Target, a HEPN AbiU2-like domain-containing protein from an unclassified Dyella (possibly a single domain): MLDANTFLVNDLVDYGLDALMFIRQVAARDPSAAQEICRFRNQRLLYVLERLDQAALRRLLGAVGCPFAPRTAELLAALDALEGGLRPKGLINAPEFYSENEHFGRELERIQQQFWTLFRQEAHQNHHSCATTFDIDDHQVIRRIATLKLNELRLLARFPIALRISQSSGFELALSLEGQGVTNPTRLAVAGMAAACFDEPAAEHAQGVV

Starting minibinder: MSPLKYPDKDYKAIVKNGSPEFRERVKRKLERIKKIEDEEEADREYEKLAEIIVEYDEEMRRRRRR

Folding the sequences together gives this model.
Amino acid sequence: MLDANTFLVNDLVDYGLDALMFIRQVAARDPSAAQEICRFRNQRLLYVLERLDQAALRRLLGAVGCPFAPRTAELLAALDALEGGLRPKGLINAPEFYSENEHFGRELERIQQQFWTLFRQEAHQNHHSCATTFDIDDHQVIRRIATLKLNELRLLARFPIALRISQSSGFELALSLEGQGVTNPTRLAVAGMAAACFDEPAAEHAQGVV
Amino acid sequence: MSPLKYPDKDYKAIVKNGSPEFRERVKRKLERIKKIEDEEEADREYEKLAEIIVEYDEEMRRRRRR
């Protein structure tokens, strides 16, 4: 019988690769539009991401896991808006790049919908695993997403908040090390752990969409 | 290239939930490892630290099952 944690980890690596490749494609056209959806603490790391090949990205994902963690304040605001009756017909509060380049806007929606689908599946199976995997302490938030209907999940995907680079996973440090030529995956994983456990991130829970 | 050791282990969770003494031990080892200039030596020391973390997790899991 398959271990549910092992299955989710494999899905998250495949998802993370797709999402990081998308962010690279946006960054090659408009670095600001990429940064507005991913919110690296160290914005220079967007350029490192652009230069890494697929093998390096797979090493990072295998070592650190899913690099994305939505900010609690932004997620609560989106959920409250949906409860209040907001039904966006396309991306909302996204950089103009995504409306001016409709294929990137549609792809962003698809990628975010896939993230929320994985999140909701894990929230149904195991709240503690979901909290650990997506770095969310607020079990009310996890429960609210678990109770969303599938059409509401699609609406949530129109808020450009799912691809925020985690401030607590160590992904930014691991990415920096790959940019410096460190390729040993165990070193990357342990360094990522060190960043998450001993270096307090300067992350803000809420950031402007501008 | 060396493979990822213990790919099923969440090093972050193990250390975050570890005893204060274990967390301090890991922190001290990290501080020494960061000073190593030889890349191959640094890689080996990170791999040894990974083994220490996994051994701690396995011991703690054994204690909880009792």

The site is a largely hydrophobic target helix, from Thr186 to Phe198, and the loop before it. The binder meets it with three helices and an N-terminal loop. All structures, and all verdicts on whether binding rises, falls or holds, are computed rather than measured. Each mutant is made from and compared with the template, the best design so far.

## Mutant 1

Changing Lys12 to Glu is expected to give a much weaker binder. In helix 1, the lysine rests against target Ala196, whereas the mutant has no reliable pose. That contact alone does not explain the cost of reversing the charge.

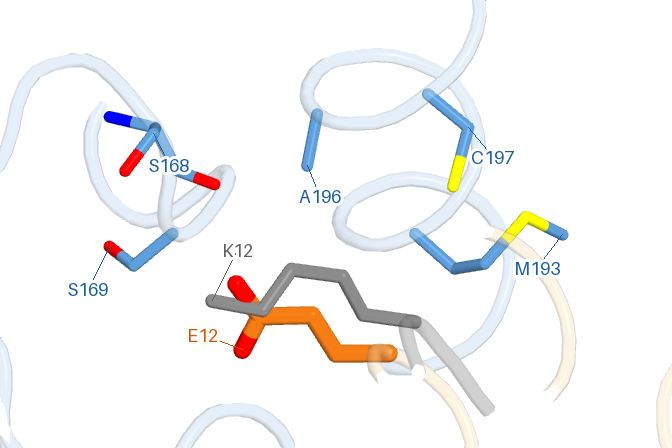
Lys12 to Glu, overlaid on the template's pose near target Met193, Ala196 and Cys197, with the old side chain gray, the new one orange and target residues blue. Only one of the repeated predictions is pictured each time, with dashes for its possible hydrogen bonds; the text counts only contacts that most of the models share.

## Mutant 2

With Lys16 to Tyr and Lys27 to Ile, the expected result is a much weaker binder. Tyr16 keeps target Cys197 and reaches Glu200, while Ile27, in helix 2, keeps target Phe198. The contacts leave the drop unexplained.

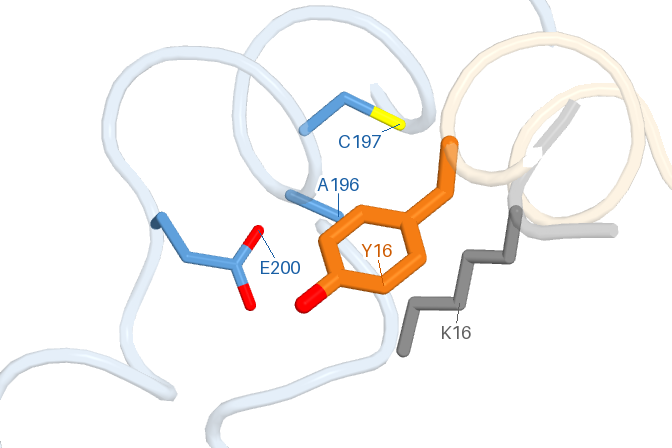
Lys16 to Tyr beside target Ala196, Cys197 and Glu200.

## Mutant 3

Asp43 to Leu with Leu49 to Pro is expected to bind far more weakly. In helix 3, Asp43 forms a salt bridge with target Arg187 and Leu49 touches target Val190. No dependable pose remains, perhaps because leucine cannot pair with arginine, or because proline disrupts the helix.

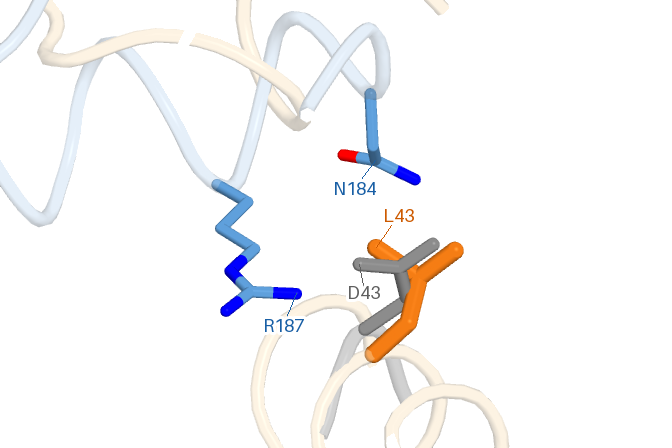
Asp43 to Leu, overlaid on the template's pose near target Asn184 and Arg187.

## Mutant 4

Ala42 to Lys is expected to make a stronger binder, and becomes the template. The alanine, in helix 3, only grazes target Arg187, but lysine lies against it. Binder Tyr46 gains target Ala191, while binder Tyr11 loses target Val190. The added packing may outweigh the repulsion between like charges.

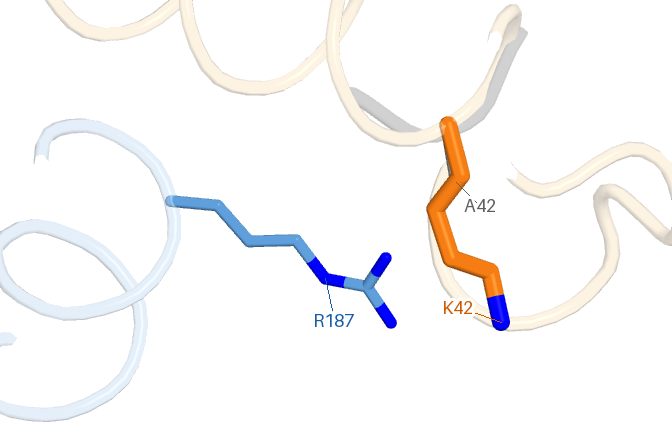
Ala42 to Lys beside target Arg187.

## Mutant 5

A mutant carrying Tyr11 to Arg and Ile53 to Val is expected to be a much weaker binder. Tyr11 covers target Ala189 and Met193, and Ile53 brushes the latter. The new pose is uncertain; a charged side chain may suit this nonpolar patch poorly.

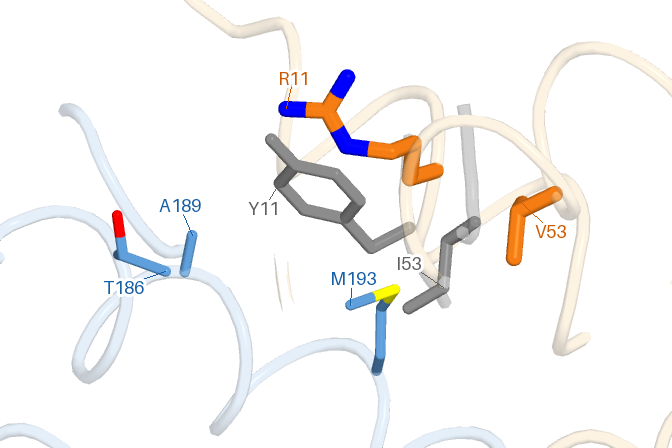
Tyr11 to Arg and Ile53 to Val near target Thr186, Ala189 and Met193.

## Mutant 6

Ser2 to Thr and Glu39 to Tyr together give an expected weaker binder. Position 2 still just skims target Asn184 and Pro185. Tyr39 cannot keep the glutamate's salt bridge to target Arg187, making it the likelier cause.

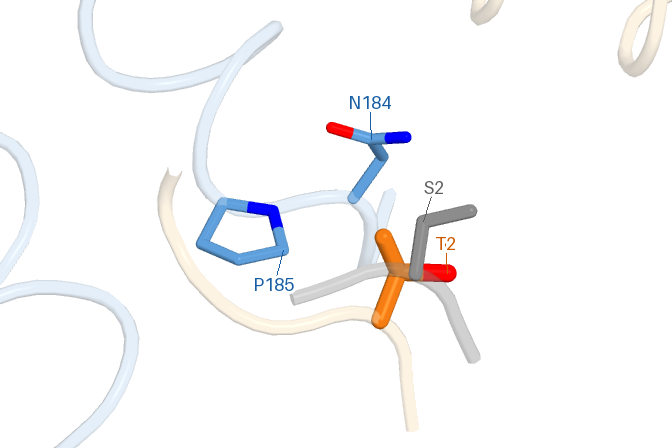
Ser2 to Thr beside target Asn184 and Pro185.

## Mutant 7

After Lys5 to His and Val15 to Pro, the design is expected to bind much more weakly. In the template, Lys5 makes a backbone hydrogen bond with target Thr186, and Val15 nestles among target Met193, Cys197 and Phe198. The mutant cannot be placed reliably, possibly because proline distorts helix 1.

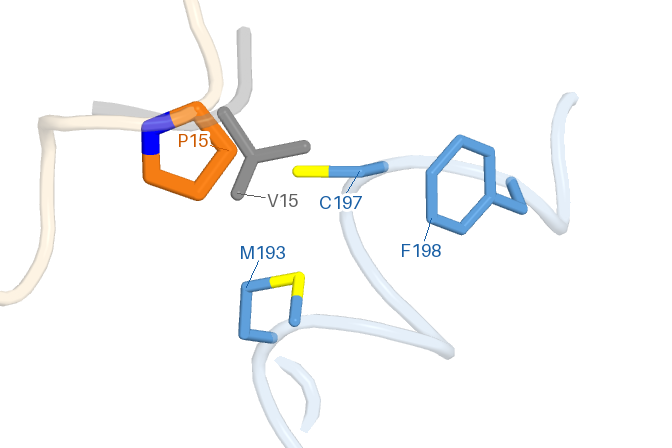
Val15 to Pro, overlaid on the template's pose near target Met193, Cys197 and Phe198.

## Mutant 8

Glu47 to Met is expected to produce a much weaker binder. Methionine still touches target Thr186 but loses the hydrogen bond to target Asn184, and binder Asp43 slips off that asparagine too. The polar link probably helps seat helix 3.

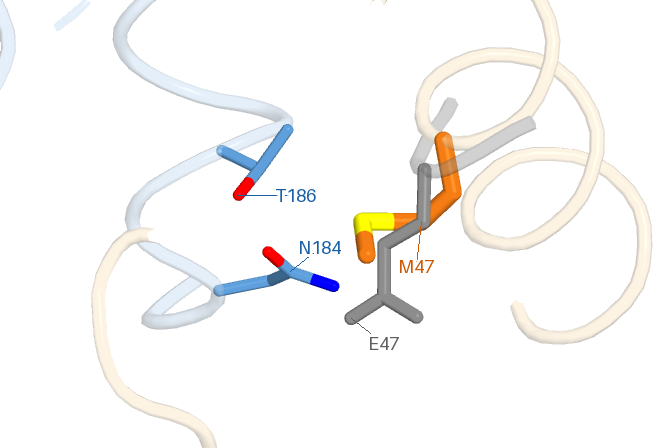
Glu47 to Met beside target Asn184 and Thr186.

## Mutant 9

Ser2 to Gly leaves expected binding about the same, so the template stays. Serine only brushes target Asn184 and Pro185, and glycine still brushes the proline. This side chain seems to contribute little.

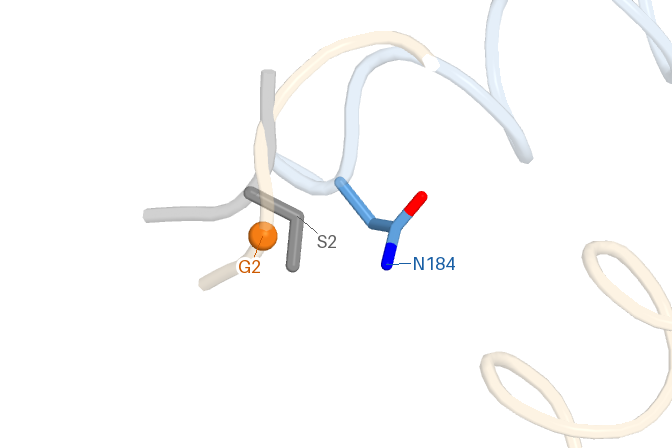
Ser2 to Gly beside target Asn184.

## Mutant 10

Pairing Lys5 to Pro with Lys42 to Phe is expected to yield a weaker binder. Phe42 spreads across target Thr186, Arg187 and Val190, but position 5 loses its backbone hydrogen bond. The binder shifts, and its Tyr11 and Val15 leave target Ala189 and Met193, respectively. Local gains apparently fail to offset these losses.

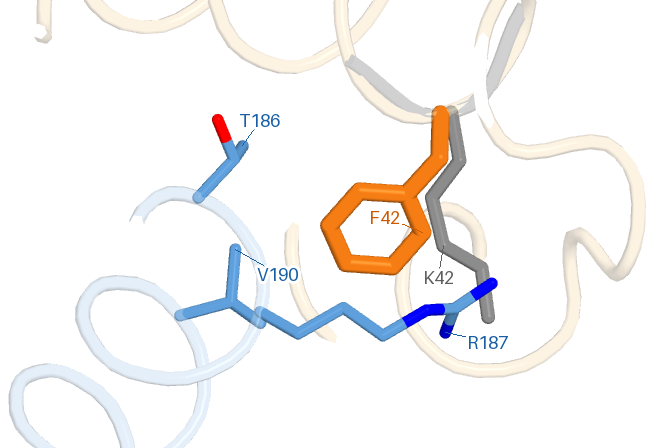
Lys42 to Phe near target Thr186, Arg187 and Val190, with the old binder overlaid on the new pose.

## Mutant 11

For Asp43 to Asn plus Glu47 to Tyr, the expectation is a much weaker binder. The template's acids pair with target Arg187 and Asn184, respectively. Removing both charges leaves no trustworthy pose, consistent with a role in anchoring helix 3.

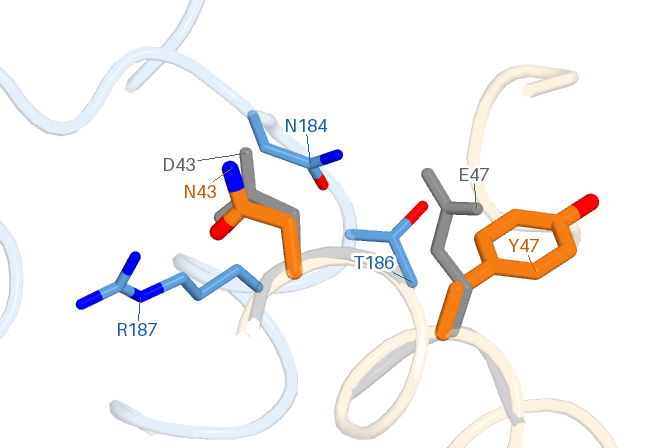
Asp43 to Asn and Glu47 to Tyr, overlaid on the template's pose near target Asn184, Thr186 and Arg187.

## Mutant 12

Leu4 to Glu with Tyr11 to Val is expected to be a weaker binder. Glu4 gives up the leucine's packing against target Pro185 and Thr186. Val11 still reaches target Ala189 and Met193, but the binder moves and its Leu49 leaves target Val190. Either change could be responsible.

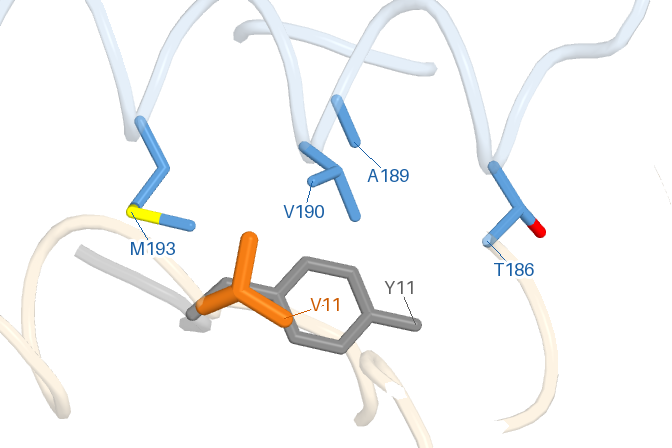
Tyr11 to Val near target Ala189, Val190 and Met193.

## Mutant 13

Combining Tyr46 to Phe and Ala50 to Trp is expected to weaken binding greatly. Phe46 keeps target Arg187 and Val190 but loses Ala191. Trp50 presses on target Thr186, Ala189 and Val190, while binder Tyr11 loses target Ala189 and Met193. The large ring may be crowding out helix 1.

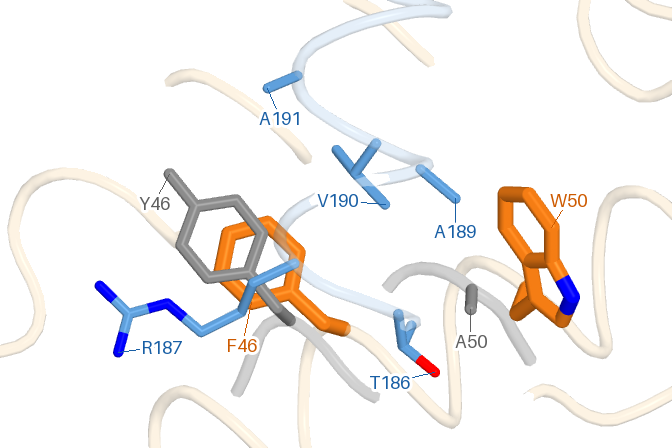
Tyr46 to Phe and Ala50 to Trp near target Thr186, Arg187, Ala189, Val190 and Ala191.

## Mutant 14

With Pro3 to Asn and Asp8 to Gly, the design is expected to be a much stronger binder, and becomes the template. Asn3 loses the proline's faint contacts. Asp8 had no lasting partner, but Gly8 forms a backbone-to-backbone hydrogen bond with target Ala63, perhaps because lacking a side chain allows a closer approach.

The pose shifts, and the N-terminal loop leaves target Pro185 and Thr186. Binder Lys5 now forms a salt bridge with target Glu122, and binder Tyr6 lies against target Leu12 and Gly65. This new foothold plausibly explains the gain, though neither change is tested alone.

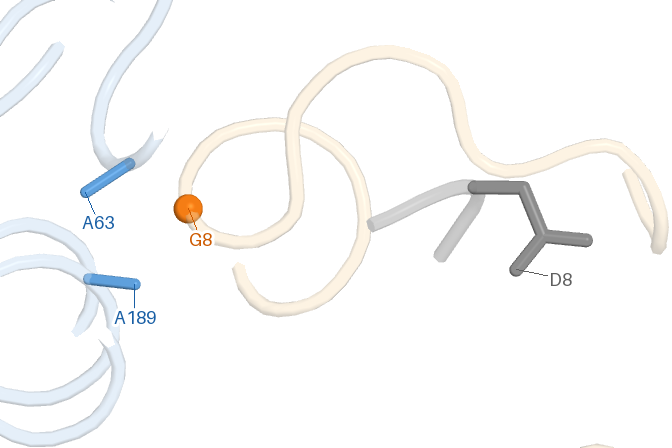
Asp8 to Gly near target Ala63 and Ala189, with the old binder overlaid on the new pose.

## Mutant 15

Asp10 to Ala and Ala50 to Leu are expected to make a weaker binder. Ala10 loses a faint contact with target Thr132, while Leu50 sits more fully on target Thr186 and Val190. The pose moves, and binder Lys5 and Tyr6 lose their newly gained partners. Bulk at position 50 may again be unsettling the fit.

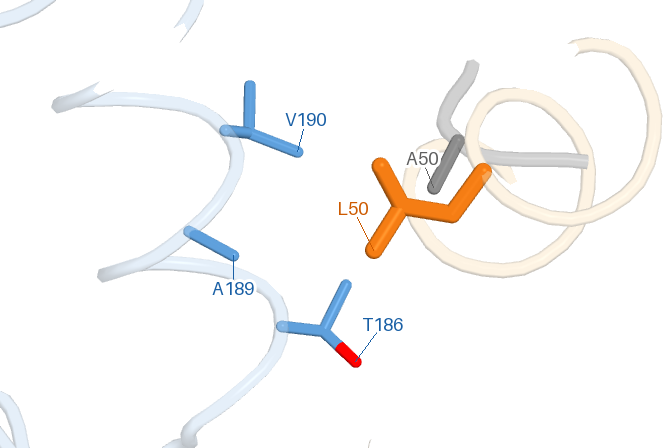
Ala50 to Leu near target Thr186, Ala189 and Val190.

## Mutant 16

Changing Lys5 to Pro and Lys9 to Leu gives an expected weaker binder. Pro5 keeps target Val9 but loses the salt bridge to target Glu122. Lys9 pairs with target Asp135 and hydrogen-bonds to the backbones of target Cys66 and Thr133, whereas leucine merely touches Thr133. These polar partners seem to call for positive charge.

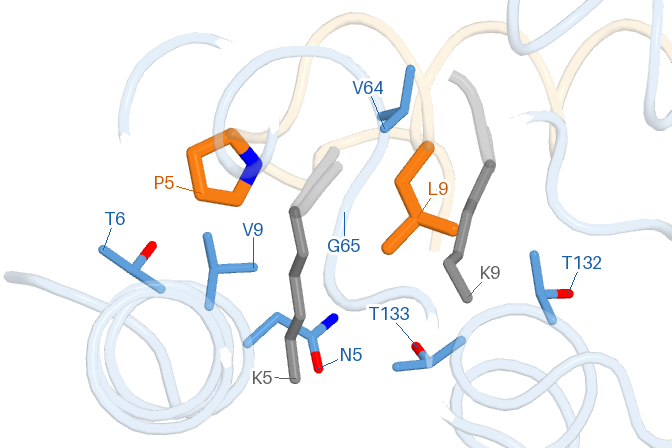
Lys9 to Leu and Lys5 to Pro near target Val9, Val64, Gly65 and Thr133.

## Mutant 17

Asn3 to Val with Lys12 to Glu is expected to bind more weakly. Val3 only skims target Thr186. In this template, Lys12 forms a salt bridge with target Asp135 and hydrogen bonds with target Ser168; glutamate keeps only the packing on target Ala196, and the pose shifts. Together with mutant 1, this suggests the region disfavors an acid.

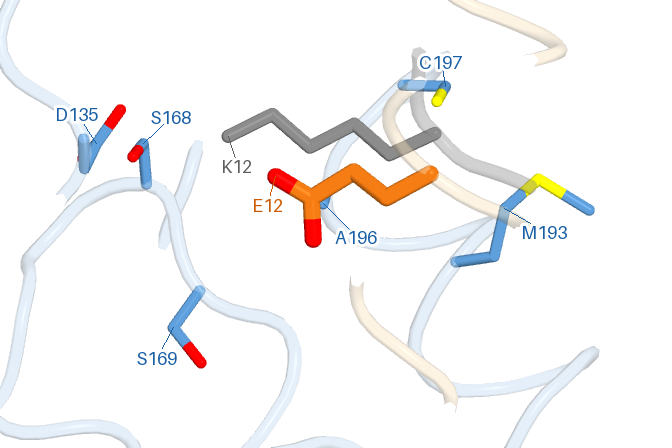
Lys12 to Glu near target Asp135, Ser168 and Ala196.

## Mutant 18

Tyr6 to Phe with Leu49 to Ile is expected to be a stronger binder, and both changes are kept. Phe6 retains target Leu12 and Gly65 and adds Val9 and Gly62, a nonpolar patch that may suit a ring without a hydroxyl. Ile49 rests on target Val190, which leucine only grazes in the template. Either or both may help.

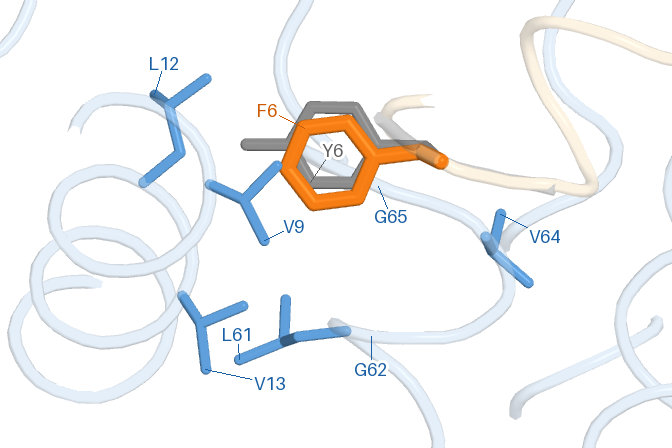
Tyr6 to Phe among target Val9, Leu12, Gly62 and Gly65.

## What the target wants

The best design is mutant 18: MSNLKFPGKDYKAIVKNGSPEFRERVKRKLERIKKIEDEEEKDREYEKIAEIIVEYDEEMRRRRRR

It carries Pro3 to Asn, Tyr6 to Phe, Asp8 to Gly, Ala42 to Lys and Leu49 to Ile, and is expected to be a much stronger binder than the starting design.

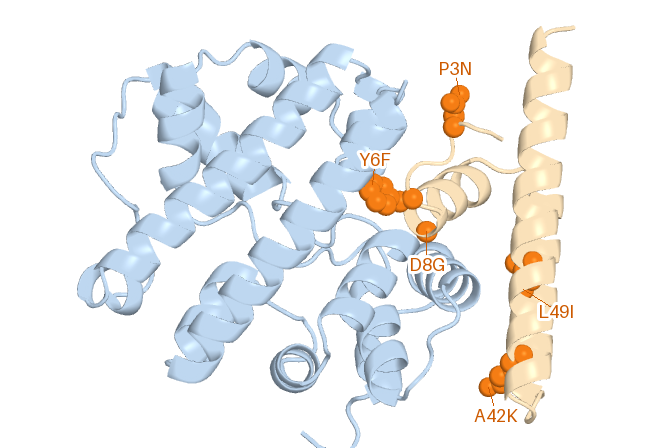
The whole final complex, with the target pale blue, the binder pale orange and side chains that differ from the start as orange spheres.

The predictions favor a binder that covers the hydrophobic target helix and holds polar groups on either side. Binder Tyr11, Val15, Val26, Leu30, Tyr46 and Ile49 supply nonpolar surface from target Ala189 to Phe198, although Val26 and Leu30 are never varied. At one edge, acids at binder positions 39, 43 and 47 engage target Arg187 and Asn184, with Lys42 packed alongside the arginine.

At the other edge, the models favor binder Gly8 against the backbone of target Ala63, and binder Phe6 on the patch around target Leu12. They also favor lysines at binder positions 5, 9 and 12, facing target Glu122 and Asp135.

The changes to avoid are an acid at binder position 12, loss of the helix 3 acids, and probably bulk at position 50 or proline within the contacting helices. Most of this evidence comes from paired changes, so individual assignments remain inferences.